# Editing a minibinder against a BLUF domain-containing protein

The target was a BLUF domain-containing protein from Qipengyuania.

Target sequence: MKRIVYRSTIAAGVATAEVFNIIDTSNRRNPARGITGFLLHDGERFLQFLEGPPLEVEGLLAEIERDPRHADLVIVYDEGAQEPWFPDWAMKRLINFTGPPAIDQLREELAGKPDGNLVLGLVEDFLRA

Starting binder sequence: SEEEYLEKVRELTRKAYEEFLRLKEEAEKKGKKRRPVFAIFWFPPPPGGKFPFSVYFYILYVQ

In silico complex, binder last:
């Protein structure tokens, strides 16, 4: 397993319809490659947490780096992993909560993981900025 | 089928994204009281599951 968190921004001049296309592509591509995780978007920036098979995650990053719709891509967490942090059941609990309760559950899930506080800090920094 | 599921996911994603854009514009008009963030989560289907993956959408607010 490999686990990556990256940040990026929408490239200049990219329309909102094209941002939707970026999101739609991720919904189709990531699961097809066995990649799980989450994406946050504030209308200008992205933060993505990705985990999955190393070659698939690295291939996905290479595609994103070549995508002219993404700018300022920065990898802020890049580690090998023995097992996924978000197994197939954990994310289902998050869907029953919206707003602050969902972030509190994400905080609980990450707090028990190696380096989980680092990733939580990245998420919280994104949400506050 | 898988194609039908993916198309349904696309339609739901568009509706959620458009709602996010509406909420973002509304927050900007009211100043930066609470800024929405669009969130998507992916995880694999359960063993023997009917769908190829699960996708969930949230609108998050920063306190």
């Amino acid at each position: 397993m490999k686990r990556i968190v990256y940040r990026s921004t929408i490239a200049a001049g990219v329309a909102t319809a094209e941002v939707f296309n970026i999101i739609d592509t991720s919904n189709r591509r990531n699961p097809a490659r066995g990649i799980t995780g989450f994406l946050l978007h504030d209308g200008e920036r992205f933060l993505q947490f990705l985990e999955g098979p190393p070659l698939e995650v690295e291939g996905l990053l290479a595609e994103i780096e070549r995508d002219p719709r993404h700018a300022d891509l920065v990898i802020v967490y890049d580690e090998g992993a023995q097992e996924p942090w978000f197994p197939d059941w954990a994310m289902k609990r998050l869907i029953n909560f919206t707003g602050p309760p969902a972030i509190d559950q994400l905080r609980e899930e990450l707090a028990g993981k190696p380096d989980g506080n680092l990733v939580l800090g990245l998420v919280e920094d994104f949400l506050r900025a | 089928s898988e194609e039908e599921y993916l198309e349904k996911v696309r339609e739901l994603t568009r509706k959620a994204y458009e709602e996010f854009l509406r909420l973002k514009e509304e927050a900007e008009k009211k100043g930066k009281k609470r800024r929405p963030v669009f969130a998507i989560f992916w995880f694999p289907p359960p063993p023997g599951g009917k769908f190829p993956f699960s996708v969930y959408f949230y609108i998050l607010y920063v306190q």

All structures and binding outcomes here were computed, not measured.

Round 1. The binder edits were Leu6→Glu, Phe20→Thr and Tyr56→Trp. In the helix, Leu6 had grazed target Arg28 and Phe20 had covered target His41, Asp42 and Gly43; second-strand Tyr56 had met target Ile95. The edits rendered the binder less sticky in prediction, so the starting design remained the incumbent. Trp56 kept its partner, but both new helix residues lost steady contact, a likely cause.

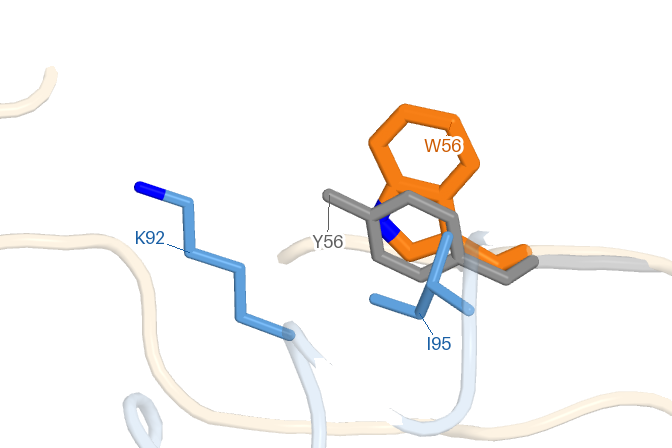
Tyr56→Trp beside target Lys92 and Ile95, with the old side chain gray, the new one orange and target residues blue. These views use one predicted model apiece and draw its polar contacts as dashes; the text counts only contacts that most of the models share.

Round 2. Thr13→Glu and Tyr58→Phe replaced hydrogen-bond partners of target Asn27 and the target Ile95 backbone, respectively. If these edits were introduced, binding was expected to stay about the same, and the incumbent stood. Both bonds vanished and Glu13 approached the like charge of target Asp24; new bonds to the target backbone elsewhere may have compensated.

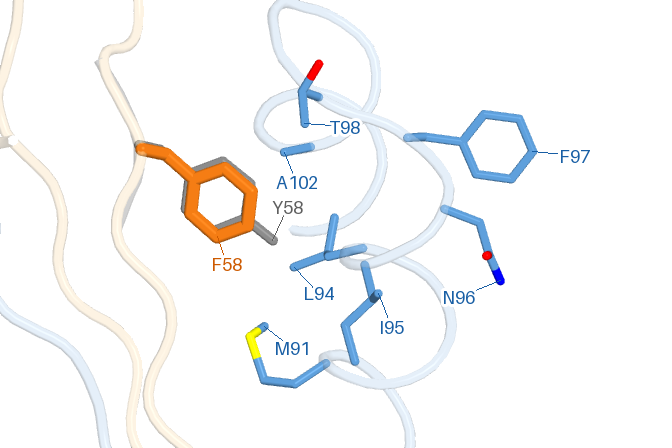
Tyr58→Phe near target Ile95, Phe97 and Ala102.

Round 3. Phe53→His changed a loop residue resting on target Pro31, and Tyr56→Phe changed one against target Ile95. Under these edits, predicted binding was essentially unaffected, and neither was kept. Both contacts survived and Phe56 added target Met91, suggesting that similar rings could serve here.

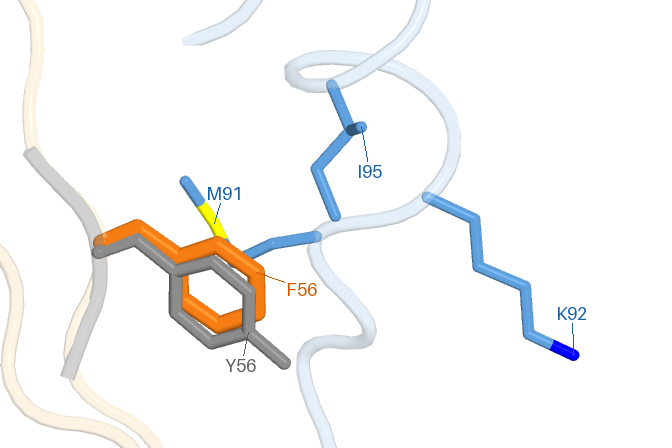
Tyr56→Phe with target Met91, Lys92 and Ile95.

Round 4. Arg14→Gln, Ile40→Leu and Phe57→Ala replaced residues touching target Phe20, Ile23 and, faintly, Asn27, respectively. The prediction: binding held steady versus the incumbent, which stayed. Gln14 kept its partner, while first-strand Leu40 shifted to target Asn27. Its preserved backbone bond to target Leu39 perhaps explained the tolerance.

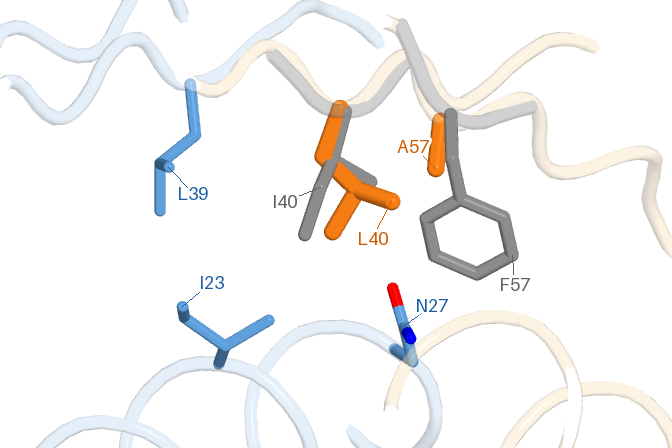
Ile40→Leu and Phe57→Ala with target Ile23, Asn27 and Leu39.

Round 5. The edits were Arg10→Met, Phe20→Leu and Phe38→Trp. Arg10 had formed a salt bridge with target Asp24, both phenylalanines had touched target His41, and Phe38 also met target Ile23. Introducing them brought a steep decline in predicted binding, and they were dropped. The binder could not be placed reliably, so lost charge pairing and crowding at position 38 were only conjectures.

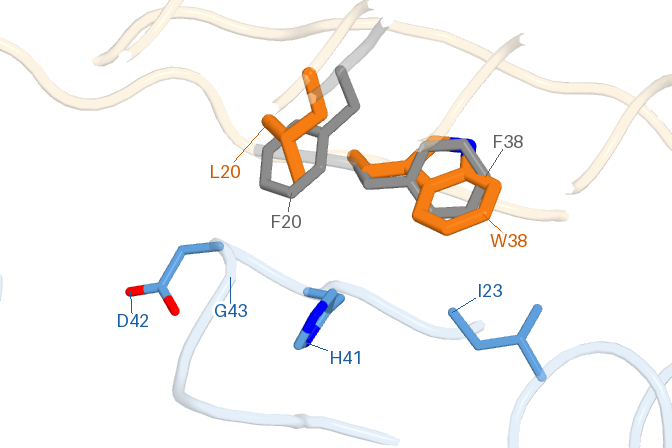
Phe38→Trp and Phe20→Leu with target Ile23, His41, Asp42 and Gly43.

Round 6. Phe38→Leu and Ile40→Thr altered two first-strand residues lying against target Ile23. When introduced, they improved predicted binding and entered the incumbent. Backbone bonds to target His41 and Leu39 persisted, Thr40 hydrogen-bonded to target Asn27, and binder Thr13 reached target Ile23. Smaller side chains may have let the helix settle, with a hydroxyl suiting the target's amide.

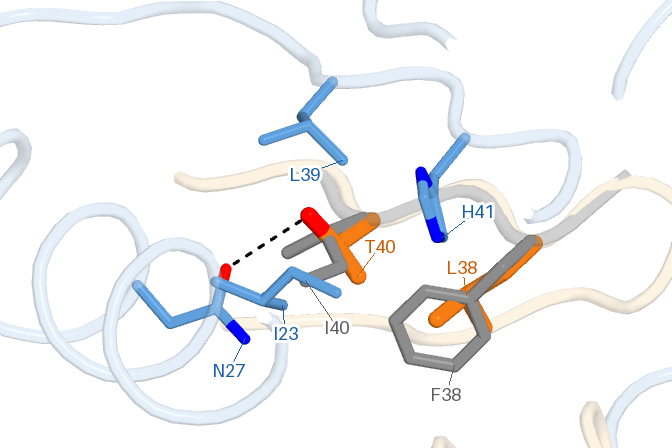
Ile40→Thr and Phe38→Leu with target Ile23, Asn27, Leu39 and His41.

Round 7. Leu6→Ala, Thr40→Pro and Tyr58→Ile replaced a contact with target Arg28 and hydrogen-bond partners of target Asn27 and the Leu94 backbone. They made the modelled binder less sticky and were discarded. Ala6 scarcely reached its partner, and Ile58 lay against target Leu94 and Ile95. Pro40 retained a backbone bond to target Leu39, but both side-chain hydrogen bonds disappeared; proline, lacking an amide hydrogen, probably suited the strand poorly.

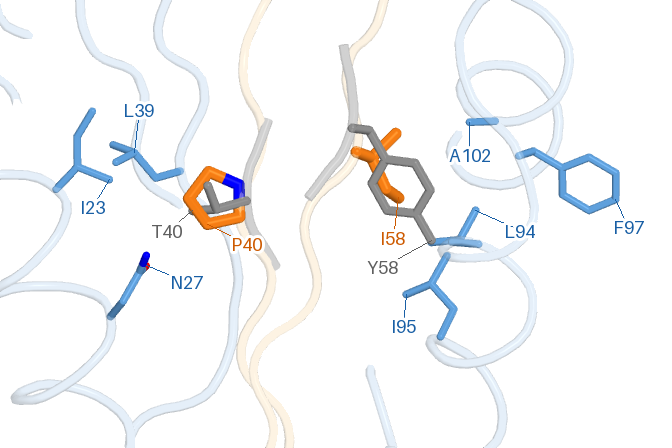
Thr40→Pro and Tyr58→Ile near target Asn27, Leu39, Leu94 and Ile95.

Round 8. The edits were Val9→Glu, Arg14→Glu and Ile59→Val. Val9 had touched target Arg28, Arg14 target Phe20, and Ile59 nothing consistently. If these were made, binding was expected to weaken, so the incumbent stayed. Glu14 kept its contact, but Glu9 and Val59 had no stable partner. Added negative charge near target Asp24 may have contributed.

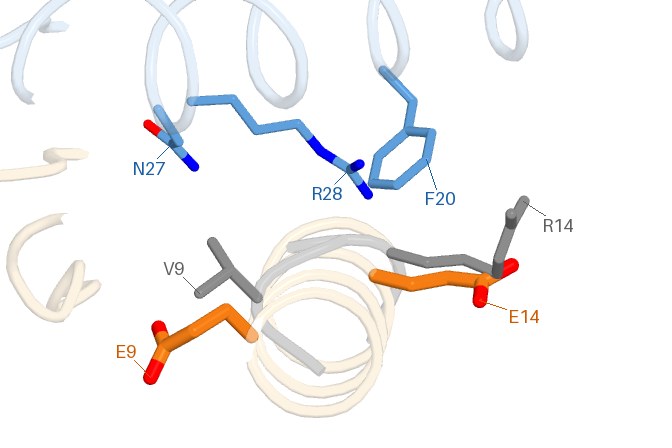
Arg14→Glu and Val9→Glu with target Phe20, Asn27 and Arg28.

Round 9. Tyr17→Trp changed a helix residue nestled against target Thr16, Val19, Phe20 and Ile23, while Phe57→Met changed one skimming target Asn27 and Phe97. Under this pair, computed binding was about the same, and neither was adopted. Trp17 added target His41 and Met57 remained marginal; tyrosine apparently covered the hydrophobic patch adequately.

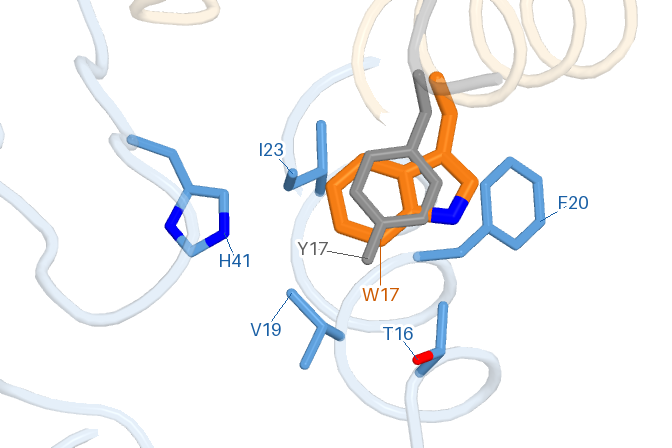
Tyr17→Trp with target Thr16, Val19, Phe20, Ile23 and His41.

Round 10. Lys24→Leu, Val37→Phe and Val55→Glu replaced residues against target Gly43, Leu127 and Asn27, respectively. The prediction: binding deteriorated versus the incumbent, which was retained. Phe37 added target Asp42 and Phe126, but Leu24 loosened, Glu55 disengaged and binder Phe53 left target Pro31. Those losses plausibly outweighed the larger ring's gains.

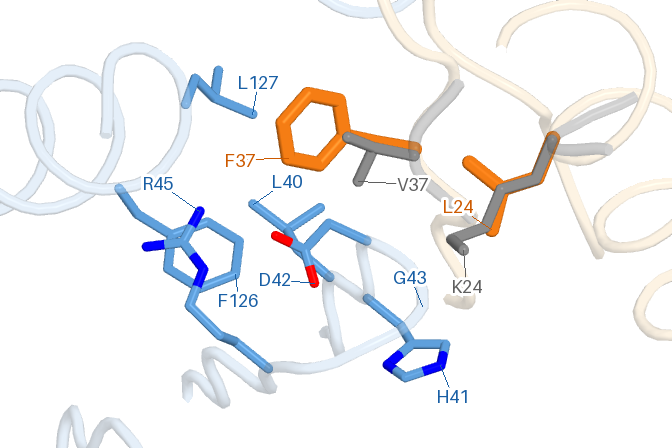
Val37→Phe and Lys24→Leu near target Asp42, Gly43, Phe126 and Leu127.

Round 11. Arg10→Tyr replaced the salt-bridge partner of target Asp24, and Phe41→Asp a first-strand ring against target Phe38. Introducing them gave a decline in predicted binding, and both were rejected. Tyr10 still touched target Phe20 and Asp24, without charge pairing. Asp41 set a carboxylate against the target's ring, where shedding water was probably costly.

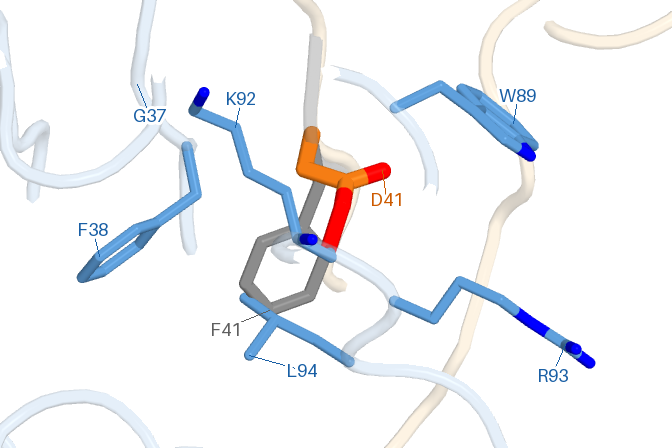
Phe41→Asp near target Phe38, Trp89 and Leu94.

Round 12. Tyr58→Lys, Leu60→Ile and Tyr61→Trp altered the second strand. Tyr58 had engaged target Leu94 and Ala102, Leu60 had brushed target Leu40, Ala102 and Leu127, and Tyr61 had no lasting partner. When introduced, they improved predicted binding and were carried forward. Lys58 lay against target Ile95, Ile60 grazed target Leu40 and Trp61 stayed uninvolved, while binder Thr40 lost its bond to target Asn27. These contacts did not explain the gain.

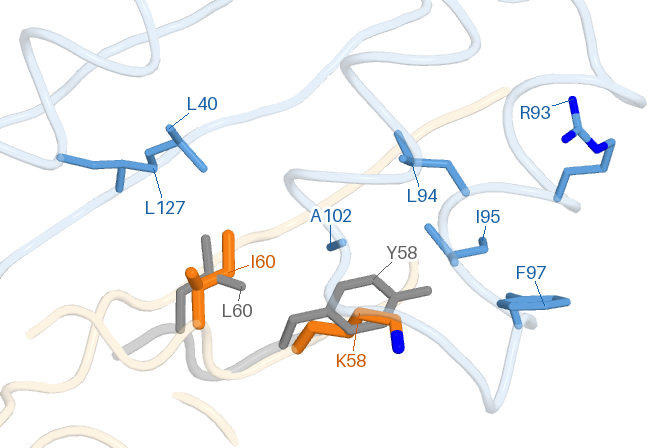
Tyr58→Lys and Leu60→Ile near target Leu40, Leu94, Ile95 and Ala102.

Round 13. The edits were Pro36→Arg, Leu38→Trp and Pro46→Trp. Pro36 had skimmed target Asp42, Pro46 target Asp88 and Lys92, and Leu38 had paired backbones with target His41. They rendered the binder less sticky in prediction and were dropped. Arg36 remained peripheral, and Trp46 met target Trp89 and Lys92. Trp38 reached target Ile23 as binder Thr13 lost it, suggesting that bulk displaced the helix.

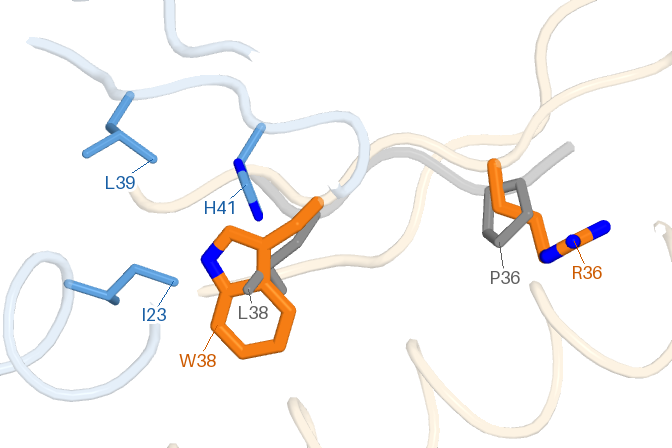
Leu38→Trp and Pro36→Arg with target Ile23, Leu39 and His41.

Round 14. The edits were Arg10→Lys, Phe43→Ile and Phe57→Leu. Arg10 had bridged to target Asp24, Phe43 had covered target Asp88, Met91, Lys92 and Ile95, and Phe57 had grazed target Asn27. If all were introduced, binding was expected to improve, and this design became the incumbent. Lys10 lost the salt bridge, Ile43 lost target Ile95 and Leu57 stayed marginal. However, binder Thr40 regained its bond to target Asn27 and binder Leu21 reached target Thr16, perhaps reflecting a closer fit with smaller side chains.

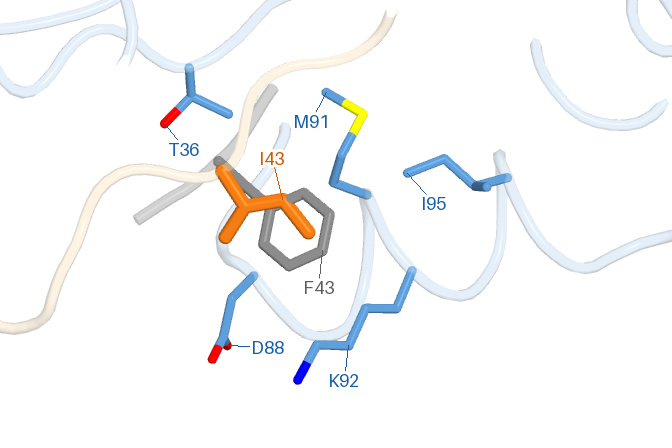
Phe43→Ile near target Asp88, Met91, Lys92 and Ile95.

Round 15. Leu21→Gln changed a helix contact with target Thr16, while Val55→Tyr and Leu57→His changed neighbors of target Asn27. Under these edits, predicted binding was worse, and the incumbent stood. Tyr55 kept its contact, but Gln21 loosened and His57 disengaged. Binder Trp42 also lost its hydrogen bond to target Asn27; added polarity and bulk may together have disturbed local packing.

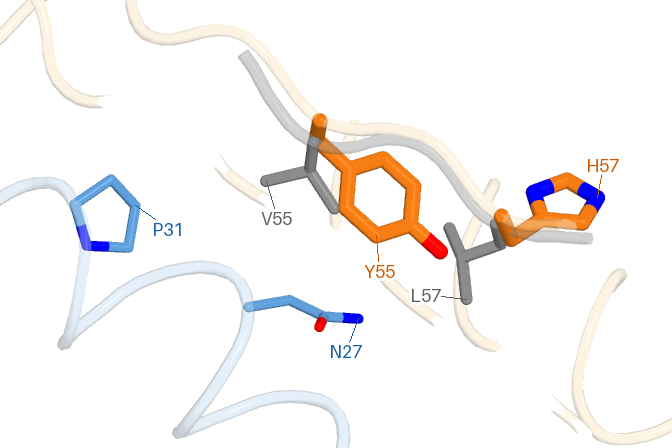
Val55→Tyr and Leu57→His with target Asn27 and Pro31.

Round 16. Lys10→Arg and Leu57→Phe, both reversions, accompanied Pro46→Asp. Lys10 had touched target Phe20 and Asp24, Leu57 had brushed target Asn27, and loop residue Pro46 had no regular partner. The prediction: binding held steady, leaving the incumbent in place. Phe57 stayed marginal, while Arg10 and Asp46 formed salt bridges with target Asp24 and Lys92. Losses at binder Leu21 and Thr40 possibly offset them.

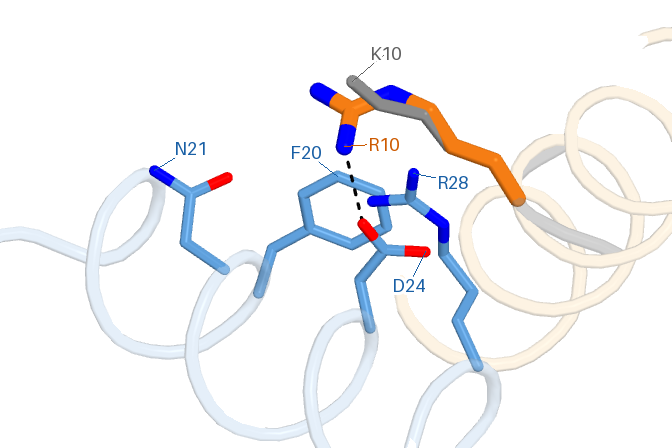
Lys10→Arg near target Phe20, Asp24 and Arg28.

Round 17. The edits were Lys10→Ile, Thr13→Val and Phe41→Asp. Both helix residues had touched target Phe20 and Asp24, Thr13 also engaging target Ile23 and Asn27; Phe41 had met target Phe38, Met91, Leu94 and Ile95. Introducing them produced a large decline in predicted binding, and none was kept. Ile10 touched only target Arg28, and Val13 lost target Ile23 and the Asn27 hydrogen bond. Asp41 bonded to the backbone of target Ala90 and Met91, probably a poor exchange for hydrophobic packing.

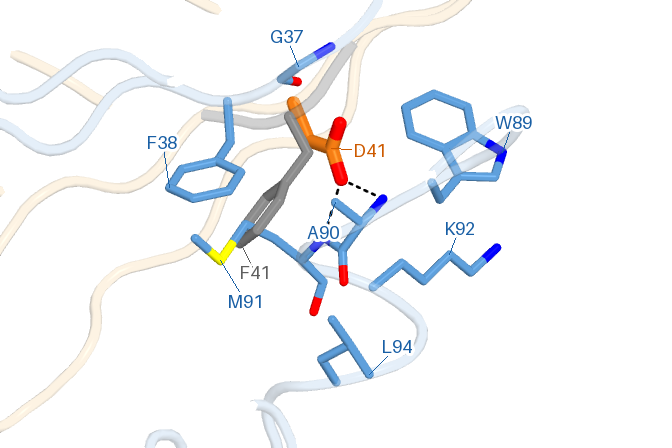
Phe41→Asp near target Phe38, Ala90, Met91 and Leu94.

Round 18. Leu6→Phe, Lys24→Glu and Leu38→Tyr replaced partners of target Arg28, Gly43 and His41, respectively. When introduced, they greatly impaired predicted binding and were discarded. Phe6 kept its contact, while Glu24 hovered near acidic target Asp42. Tyr38 met target Ile23 and binder Thr13 lost it, again suggesting crowding, as in round 13.

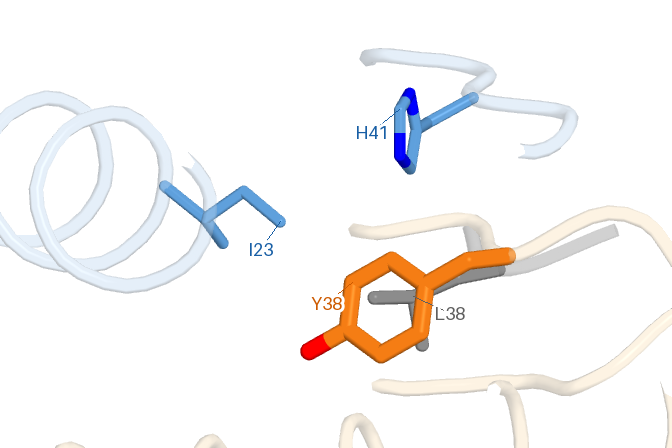
Leu38→Tyr with target Ile23 and His41.

Round 19. The edits were Val9→Ala, Arg35→His and Phe53→Tyr. Val9 had touched target Arg28, Arg35 had hydrogen-bonded to the target Leu127 backbone, and Phe53 had covered target Arg28, Pro31 and Ala32. They left the modelled binder far less sticky and were rejected. Ala9 disengaged, His35 lost the bond and Tyr53 retained only target Pro31. Loosening these separate sites together probably explained the drop.

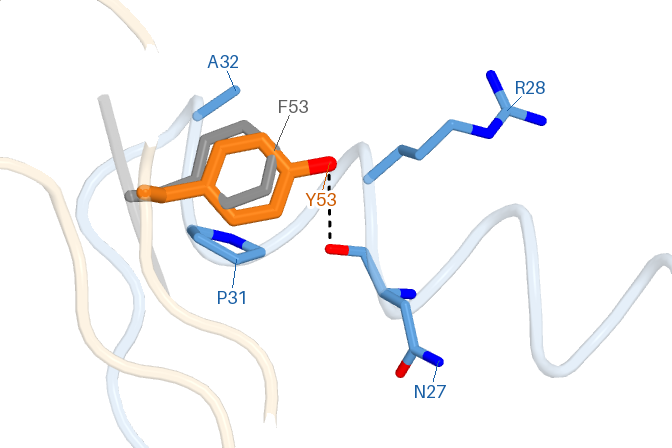
Phe53→Tyr with target Asn27, Arg28, Pro31 and Ala32.

The best design was the incumbent from round 14, predicted to bind far better than the start, with a confidently modelled interface. It carried Arg10→Lys, Phe38→Leu, Ile40→Thr, Phe43→Ile, Phe57→Leu, Tyr58→Lys, Leu60→Ile and Tyr61→Trp.

Final binder sequence: SEEEYLEKVKELTRKAYEEFLRLKEEAEKKGKKRRPVLATFWIPPPPGGKFPFSVYLKIIWVQ

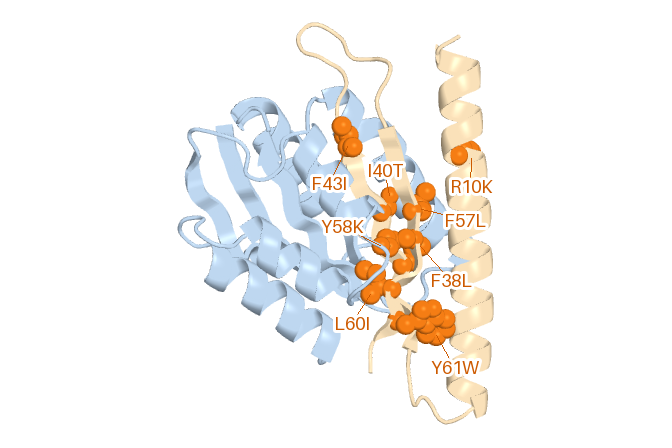
The final complex, with the target pale blue, the binder pale orange and side chains that differ from the start as orange spheres.

Because edits always came in groups, preferences at single positions remained inferences. The predictions favored a binder strand whose positions 38, 40 and 42 paired backbones with target His41, Leu39 and Gly37. Along it, they favored a moderately sized leucine at 38, a small polar threonine at 40 facing target Asn27, and hydrophobic Phe41 and Ile43 around target Met91. Binder Trp42, never edited, packed broadly and hydrogen-bonded to target Asn27.

On the binder helix, the predictions favored lysine or arginine at 10 near target Asp24, threonine at 13, an aromatic ring at 17 over target Val19, Phe20 and Ile23, and phenylalanine at 20 against target His41. Binder Val9, Leu21, Lys24, Arg35 and Phe53 supplied the surrounding contacts. Predicted binding fell in designs with tryptophan or tyrosine at binder position 38, proline at 40 or aspartate at 41, and often when several outer contacts were weakened at once.